# A nanobody interface with the copper chaperone PCu(A)C

The target is PCu(A)C from Dissulfurispira thermophila: MRLRILLIIMAVTVANCVQKPPDIQISDAVTVASPIMHGVVSVFMRISNNGGRDMLVGASTDIDGSVVELHDVKDGKMVKVKGIKIPSHDKIEMIPGGMHIMIFKMPDEIKDGFEFTLYLHFERYGKKAVKLKVVKG

The starting binder is a 116-residue nanobody: EVQLVESGGGLVQAGGSLRLFCAASGFTVSSYLMAWLRQAPGKRREWVALILSSGTTLYADSVKDRFTISRDNAKNTVSLQMNSLKPEDTAIYFCARFDLPFGPLWGQGTQVTVSS

Predicted starting complex, target first:
């Protein structure tokens, strides 16, 4: 009796921990430099997930001292957010006027075509590297 | 007051062309990143074309080589020339001003319907 109950509890616990892994792809990525604020760029992209649900919980770059923020729009206002849900078998659109990434403390003089790597930090997928080129406005 | 007004949408056959217009008032379009976005029924809004203050243009892969964004500074308008239209291009098209860090300005949108 006790051993059968333990096996059932262990089997249920193991089954509940097994979720489909997320399958993250990035497309239509674009980085534009702010024409007004020096050392600031905005990043737009499509995040496609062909697997289990995930959460984008942060991002970083290979540029020393840079600061990355995740932004959304609520009630017509841009707000910093701690995470963005990545639903299973769905897409997230980061667009001008919607969800987007802002990067601060980039070099004050960013040349057109400046290359850097953005690391997206997903809760389950882990780190995803995206190579980007800055387009100057 | 600051406004964006889209126009030029309509019904067009696949393979046809259509030109959208975005009239801006209360600001100068050449001072901002201006964008065309679209939203198909049941789908999320996606960006289509960008024009930067410098005049540099950028396109989503799905519309590259078929769509052209441009602006007329004298008329204070942004336009989207859409060629070789496909049923998949059926959507409400929105003009937007991206205004870091102050939040976006949107138009009300114009419907484009591409029939087979």

Nothing here is measured in the laboratory: all structures are computed, and each effect is judged from a model's assessment of the predicted interface. Numbering runs sequentially along each chain rather than by an antibody scheme.

## The site

In the starting model, the nanobody meets the target's strands and adjoining loops with both its framework and its complementarity-determining regions (CDRs). Framework Leu37, Arg45 and Trp47 gather around target Ile95, while Arg44 and Glu46 form salt bridges with target Asp90 and Arg46, respectively. CDR2 covers the target's C-terminus, CDR1 lies over target Val32, and CDR3 reaches target Phe44, Pro96 and Met102. This nanobody is the first working design, which a variant replaces only by improving on it.

## CDR3 and CDR1 around target Pro96

The binder bearing Phe98→Glu is predicted to underperform the working design. In CDR3, Phe98 rests against target Ser42, Phe44, Pro96 and His100, whereas the glutamate variant cannot be placed reliably. Burying a carboxylate in place of a ring on this largely nonpolar patch is probably costly.

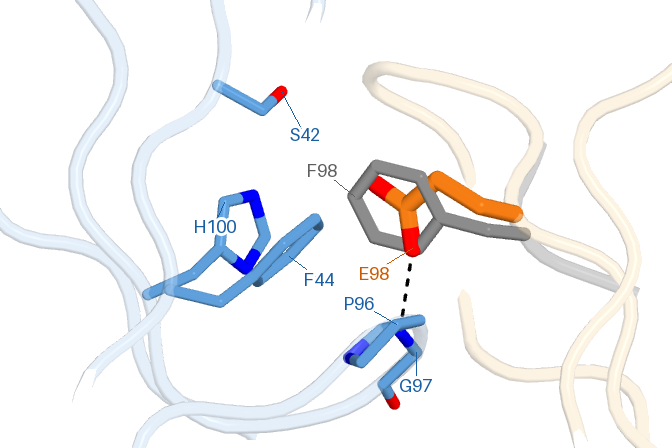
Phe98→Glu beside target Phe44, Pro96 and His100, with the old side chain gray, the new one orange and target residues blue. Here and below, any dashes link polar atoms that lie close in one sampled model; the text follows the consensus of the predictions, so the two can differ.

Leu33→Arg likely makes the nanobody a tighter binder than the working design. The CDR1 leucine touches target Val32 and Pro96; arginine instead lies against target Pro35 and hydrogen-bonds to the backbone of target Ala33. Its reach and polar tip appear to outweigh the contacts lost by binder Thr56 and Phe98, with target Val135 and Ser42 respectively. Arg33 is carried forward.

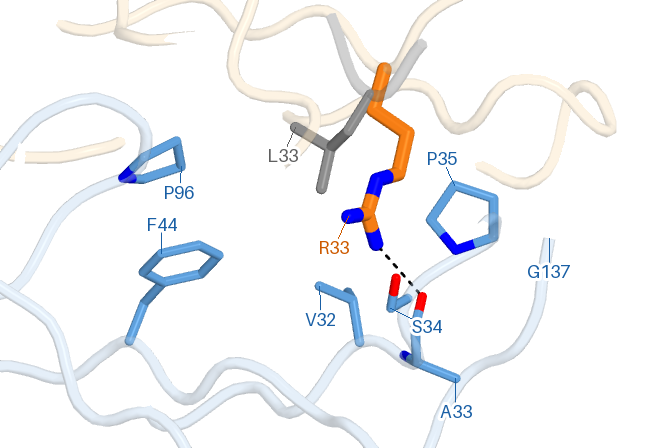
Leu33→Arg with target Val32, Ala33, Pro35 and Pro96.

With Phe98→Leu + Phe102→Trp, the binder is expected to bind far less avidly than the working design. Phe98 contacts target Phe44 and Pro96, and Phe102 contacts target Ile36, but the variant has no dependable binding geometry. Either a lost ring or added bulk could unsettle CDR3.

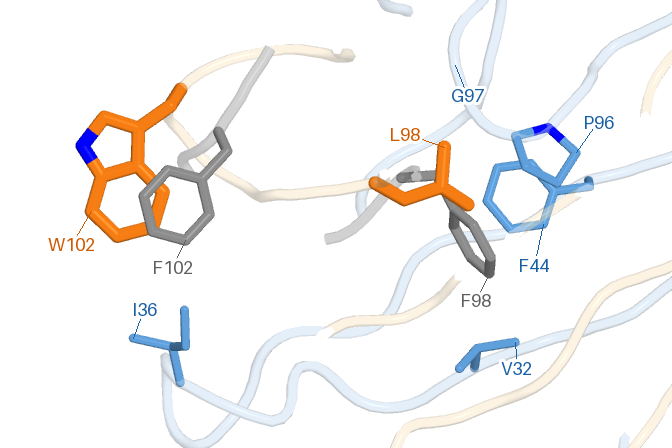
Phe98→Leu + Phe102→Trp with target Ile36, Phe44 and Pro96.

## CDR2 and the nonpolar surface beneath CDR3

The binder bearing Gly55→Lys + Thr56→Pro + Leu100→Phe outperforms the working design in the prediction. In CDR2, position 55 makes no steady contact before or after, while Pro56 settles against target Val135 and Gly137, where threonine only grazes the C-terminus. In CDR3, position 100 trades target Met78 for Met37 and Met102, whose flexible, sulfur-containing side chains suit an aromatic ring. The contributions cannot be separated, and all three changes are kept.

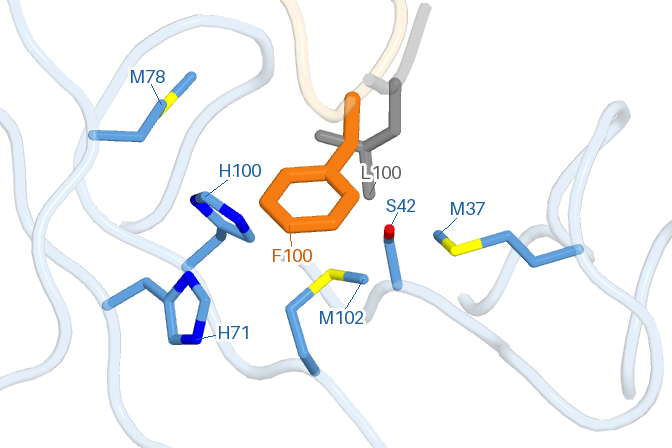
Leu100→Phe among target Met37, Met78 and Met102.

Ser53→Asp + Asp99→Tyr + Phe100→Tyr likely yields a much looser binder than the working design. Ser53 and Asp99 only brush target Gly137 and Pro35, respectively, yet the model finds no convincing arrangement for the variant. A hydroxyl among the target methionines may be unfavorable, as may the relocated negative charge.

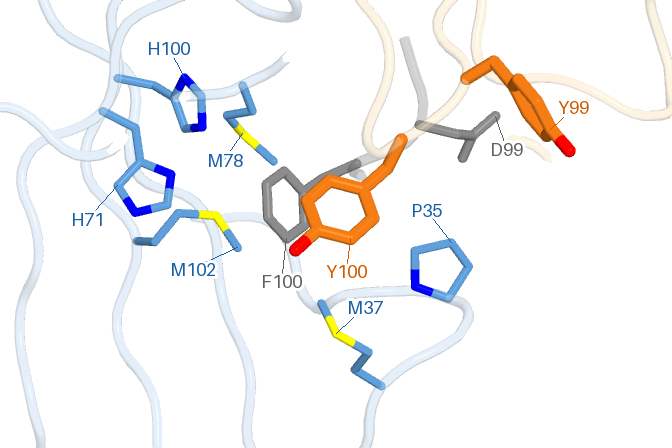
Asp99→Tyr + Phe100→Tyr with target Pro35, Met37 and Met102.

The binder with Leu52→Gly + Phe98→Trp should, by prediction, bind far less avidly than the working design. Leu52 spans target Val32, Val135 and Gly137, and glycine removes that side chain just as tryptophan enlarges the ring at target Phe44 and Pro96. The resulting complex is too uncertain to interpret.

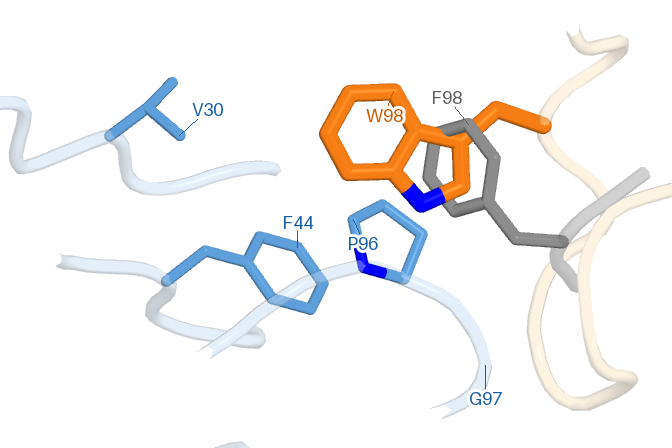
Phe98→Trp with target Val30, Phe44 and Pro96.

The binder bearing Phe98→Trp alone is computed to fall far short of the working design. The indole retains target Phe44 and Pro96 and adds target Val32, while binder Leu58 gains target Val30. These contacts do not explain the decline, a reminder that more contact need not mean a better design.

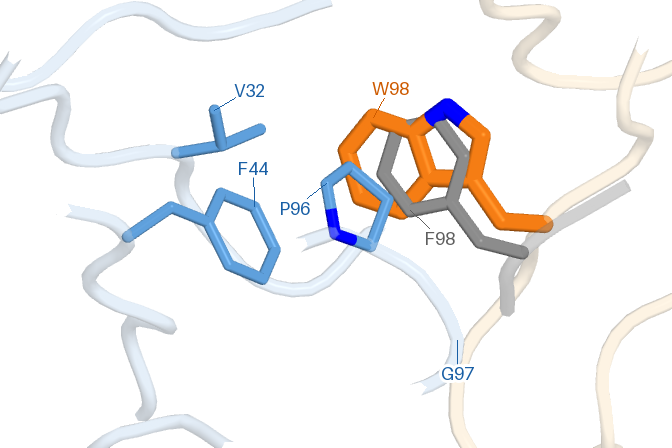
Phe98→Trp with target Val32, Phe44 and Pro96.

Arg33→Ala + Pro56→Gly + Phe100→Pro likely loosens binding greatly relative to the working design. The changes remove arginine's hydrogen bonds, now to the backbones of target Ala33 and Gly137, along with the proline against target Val135 and the aromatic ring against target Met37 and Met102. No trustworthy placement emerges, and any of these losses could be responsible.

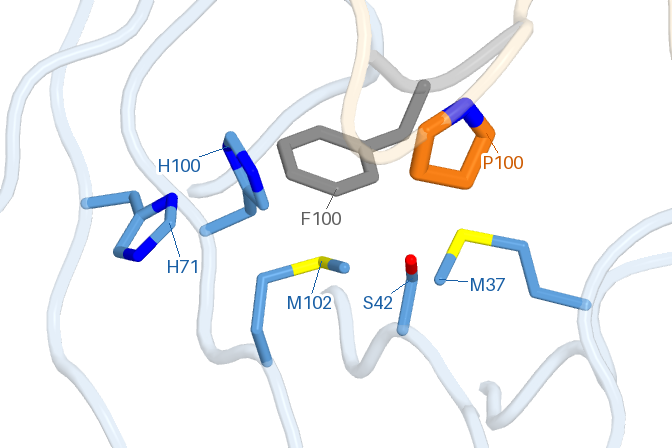
Phe100→Pro with target Met37, His100 and Met102.

With Leu58→Thr + Phe98→Leu + Phe100→Val, the binder is expected to bind much less avidly than the working design. Leu58, which lies on target Val135, becomes smaller and more polar, and two CDR3 rings give way to smaller aliphatic groups. The model cannot settle on an orientation, plausibly because too much nonpolar packing is lost.

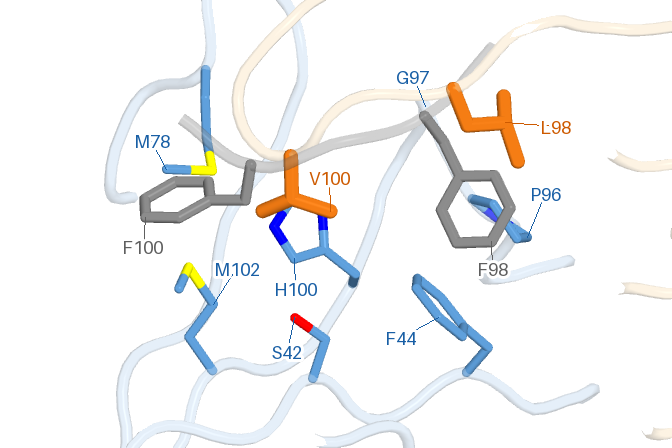
Phe98→Leu + Phe100→Val with target Phe44, Met78, Pro96 and Met102.

The binder bearing Thr57→Gln + Phe98→Trp is predicted to underperform the working design. Neither residue at CDR2 position 57 engages the target steadily. Trp98 again adds target Val32, binder Pro101 gains target Met78, and binder Pro56 loses target Gly137. The setback is milder than with Trp98 alone, for reasons the contacts leave unclear.

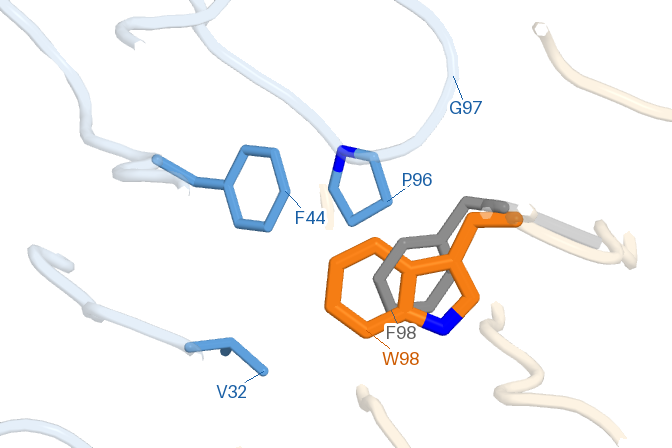
Phe98→Trp near target Val32, Phe44, Pro96 and Gly97.

## CDR3 beside target Gly76 and Gly97

Pro104→Gly likely makes the nanobody a far looser binder than the working design. Proline rests on target Gly97; glycine forms a backbone hydrogen bond with that residue instead, and binder Leu58 picks up target Val30. The new bond apparently cannot replace proline's packing or its restraint of the loop.

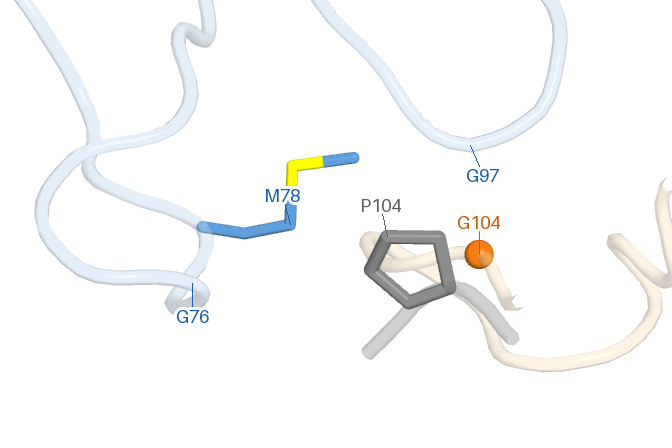
Pro104→Gly with target Gly76, Met78 and Gly97.

The binder with Phe98→Trp + Gly103→Ser is expected to bind more avidly than the working design. Trp98 adds target Val32 as before, while Ser103 hydrogen-bonds to the backbone of target Gly76, where glycine has no steady partner. Because Trp98 alone fares much worse in the same background, serine makes the difference, perhaps by anchoring the loop so that the larger ring fits. Serine is untested beside Phe98, and both changes are carried forward.

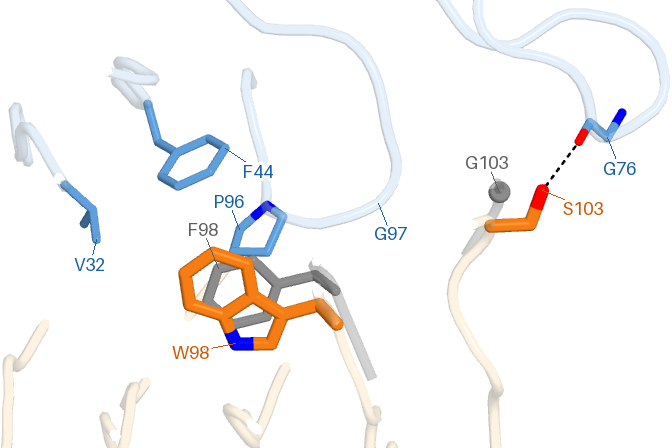
Phe98→Trp + Gly103→Ser with target Val32, Phe44, Gly76 and Pro96.

## Contacts across the three CDRs

The binder bearing Ser53→Asp + Phe100→Val is computed to perform far below the working design. Phe100 now touches target Met37, Met78 and Met102, of which valine reaches only Met102. Asp53 makes fuller contact with target Gly137 than serine does, while binder Arg33 loses its hydrogen bond there. Both disturbances may contribute.

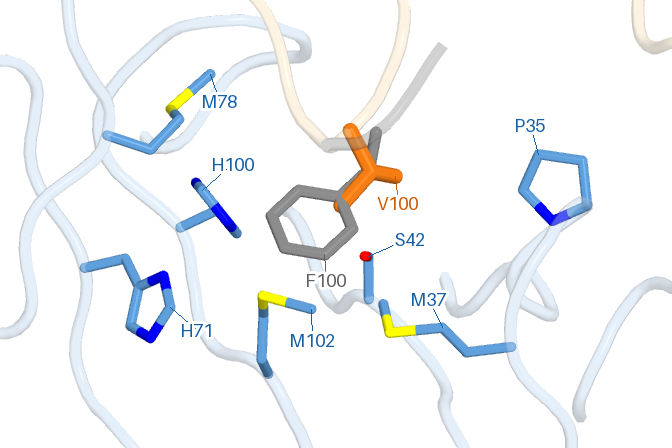
Phe100→Val among target Met37, Met78 and Met102.

Arg33→Trp + Leu58→Tyr + Pro104→Thr likely gives much looser binding than the working design. The original residues hold the target backbone at Ala33 and Gly137, cover target Val135 and rest on target Gly97, respectively. No reliable complex is obtained, although tryptophan seems unlikely to reproduce arginine's hydrogen bonds, or threonine the rigidity of proline.

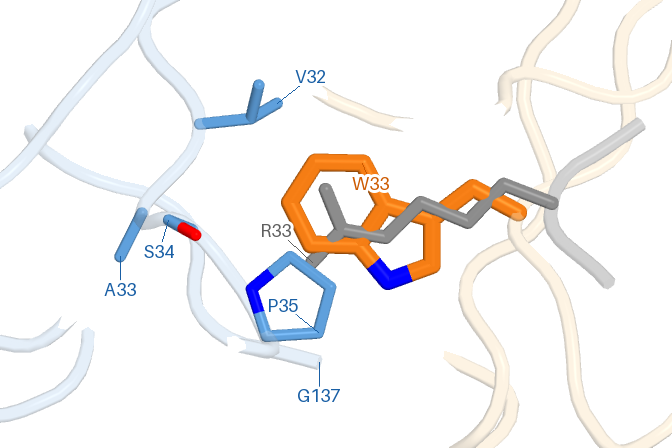
Arg33→Trp with target Ala33, Pro35 and Gly137.

With Leu50→Thr + Ser103→Thr, the binder is predicted to bind far less avidly than the working design. Leu50 in CDR2 meets target Pro96 and Ser103 bonds to target Gly76, but the variant's position is unresolved. Threonine may offer too little nonpolar surface at 50, or its extra methyl may crowd the loop at 103 despite the retained hydroxyl.

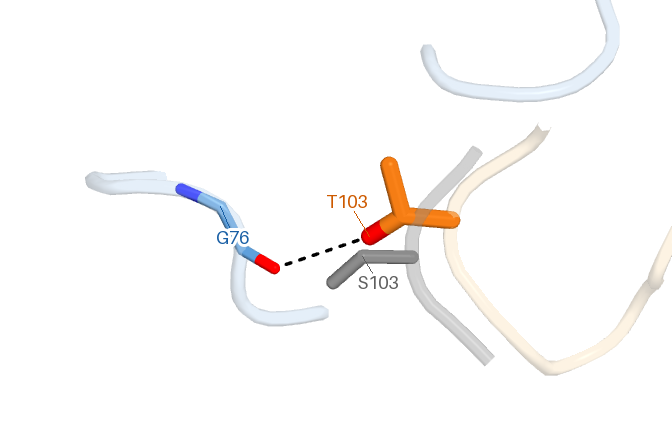
Ser103→Thr beside target Gly76.

Leu52→Phe + Lys55→Trp + Pro104→Asn likely produces a far looser binder than the working design. Leu52 fits against target Val32, Val135 and Gly137, Lys55 has no steady partner, and Pro104 meets target Gly97. Without a credible model of the new complex, crowding in CDR2 cannot be distinguished from the loss of proline.

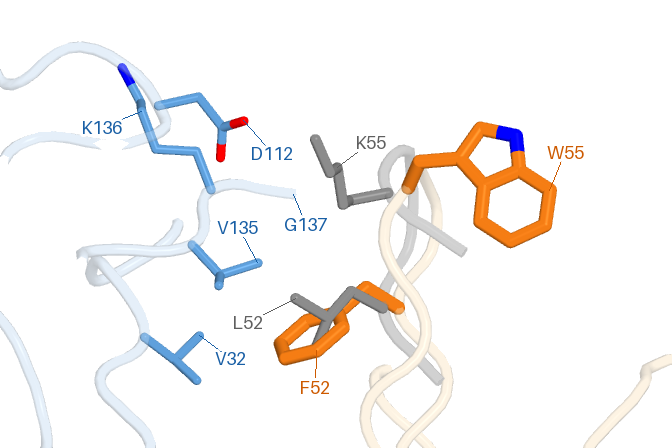
Leu52→Phe + Lys55→Trp, laid onto the earlier design's pose, with target Val32, Val135 and Gly137.

The binder with Arg33→Leu + Phe100→Trp is expected to bind much less avidly than the working design. Leucine cannot make arginine's bonds to the target backbone, consistent with the earlier comparison at position 33, and tryptophan may be too large for the target methionines. The variant docks too uncertainly to confirm either idea.

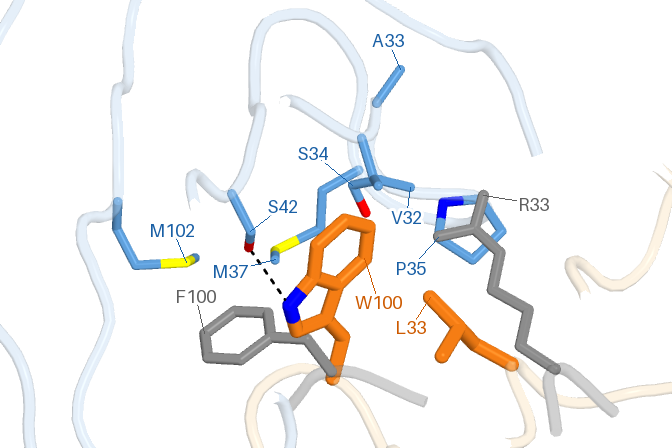
Arg33→Leu + Phe100→Trp with target Ala33, Pro35, Met37 and Met102.

## The assembled interface

The best design carries Leu33→Arg + Gly55→Lys + Thr56→Pro + Phe98→Trp + Leu100→Phe + Gly103→Ser. It is predicted to be far better than the starting nanobody, and its interface is modelled with confidence.

Its sequence is: EVQLVESGGGLVQAGGSLRLFCAASGFTVSSYRMAWLRQAPGKRREWVALILSSKPTLYADSVKDRFTISRDNAKNTVSLQMNSLKPEDTAIYFCARWDFPFSPLWGQGTQVTVSS

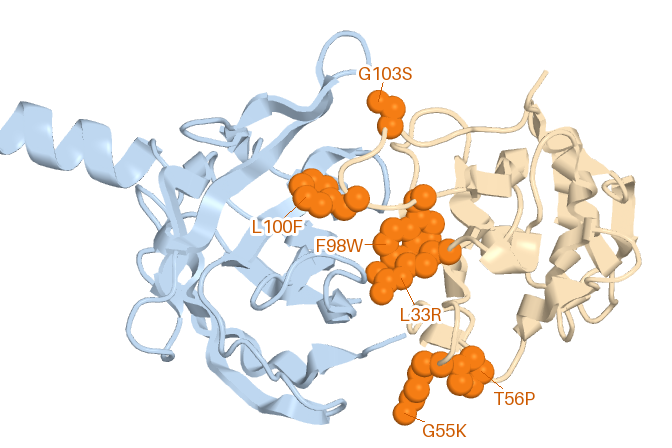
The final complex, with the target pale blue, the binder pale orange and the side chains that differ from the start as orange spheres.

The predictions favor a binder that combines nonpolar packing with hydrogen bonds to the target backbone. In CDR3, this means phenylalanine at 100 among target Met37, Met78 and Met102, proline at 104 against target Gly97, and an aromatic ring at 98 over target Phe44 and Pro96. Tryptophan is favored at 98 only alongside Ser103, which bonds to target Gly76. In CDR1, arginine at 33 reaches the backbones of target Ala33 and Gly137.

CDR2 retains leucines at 50, 52 and 58, although these are varied only in combination; Lys55 and Pro56 make no steady contact in the final model. The framework packing around target Ile95 and the salt bridges to target Arg46 and Asp90 persist but are untested. The predictions disfavor glutamate at 98 and glycine at 104 and, with less certainty about the cause, combinations that remove Arg33, replace Phe100, introduce Asp53 or alter the CDR2 leucines.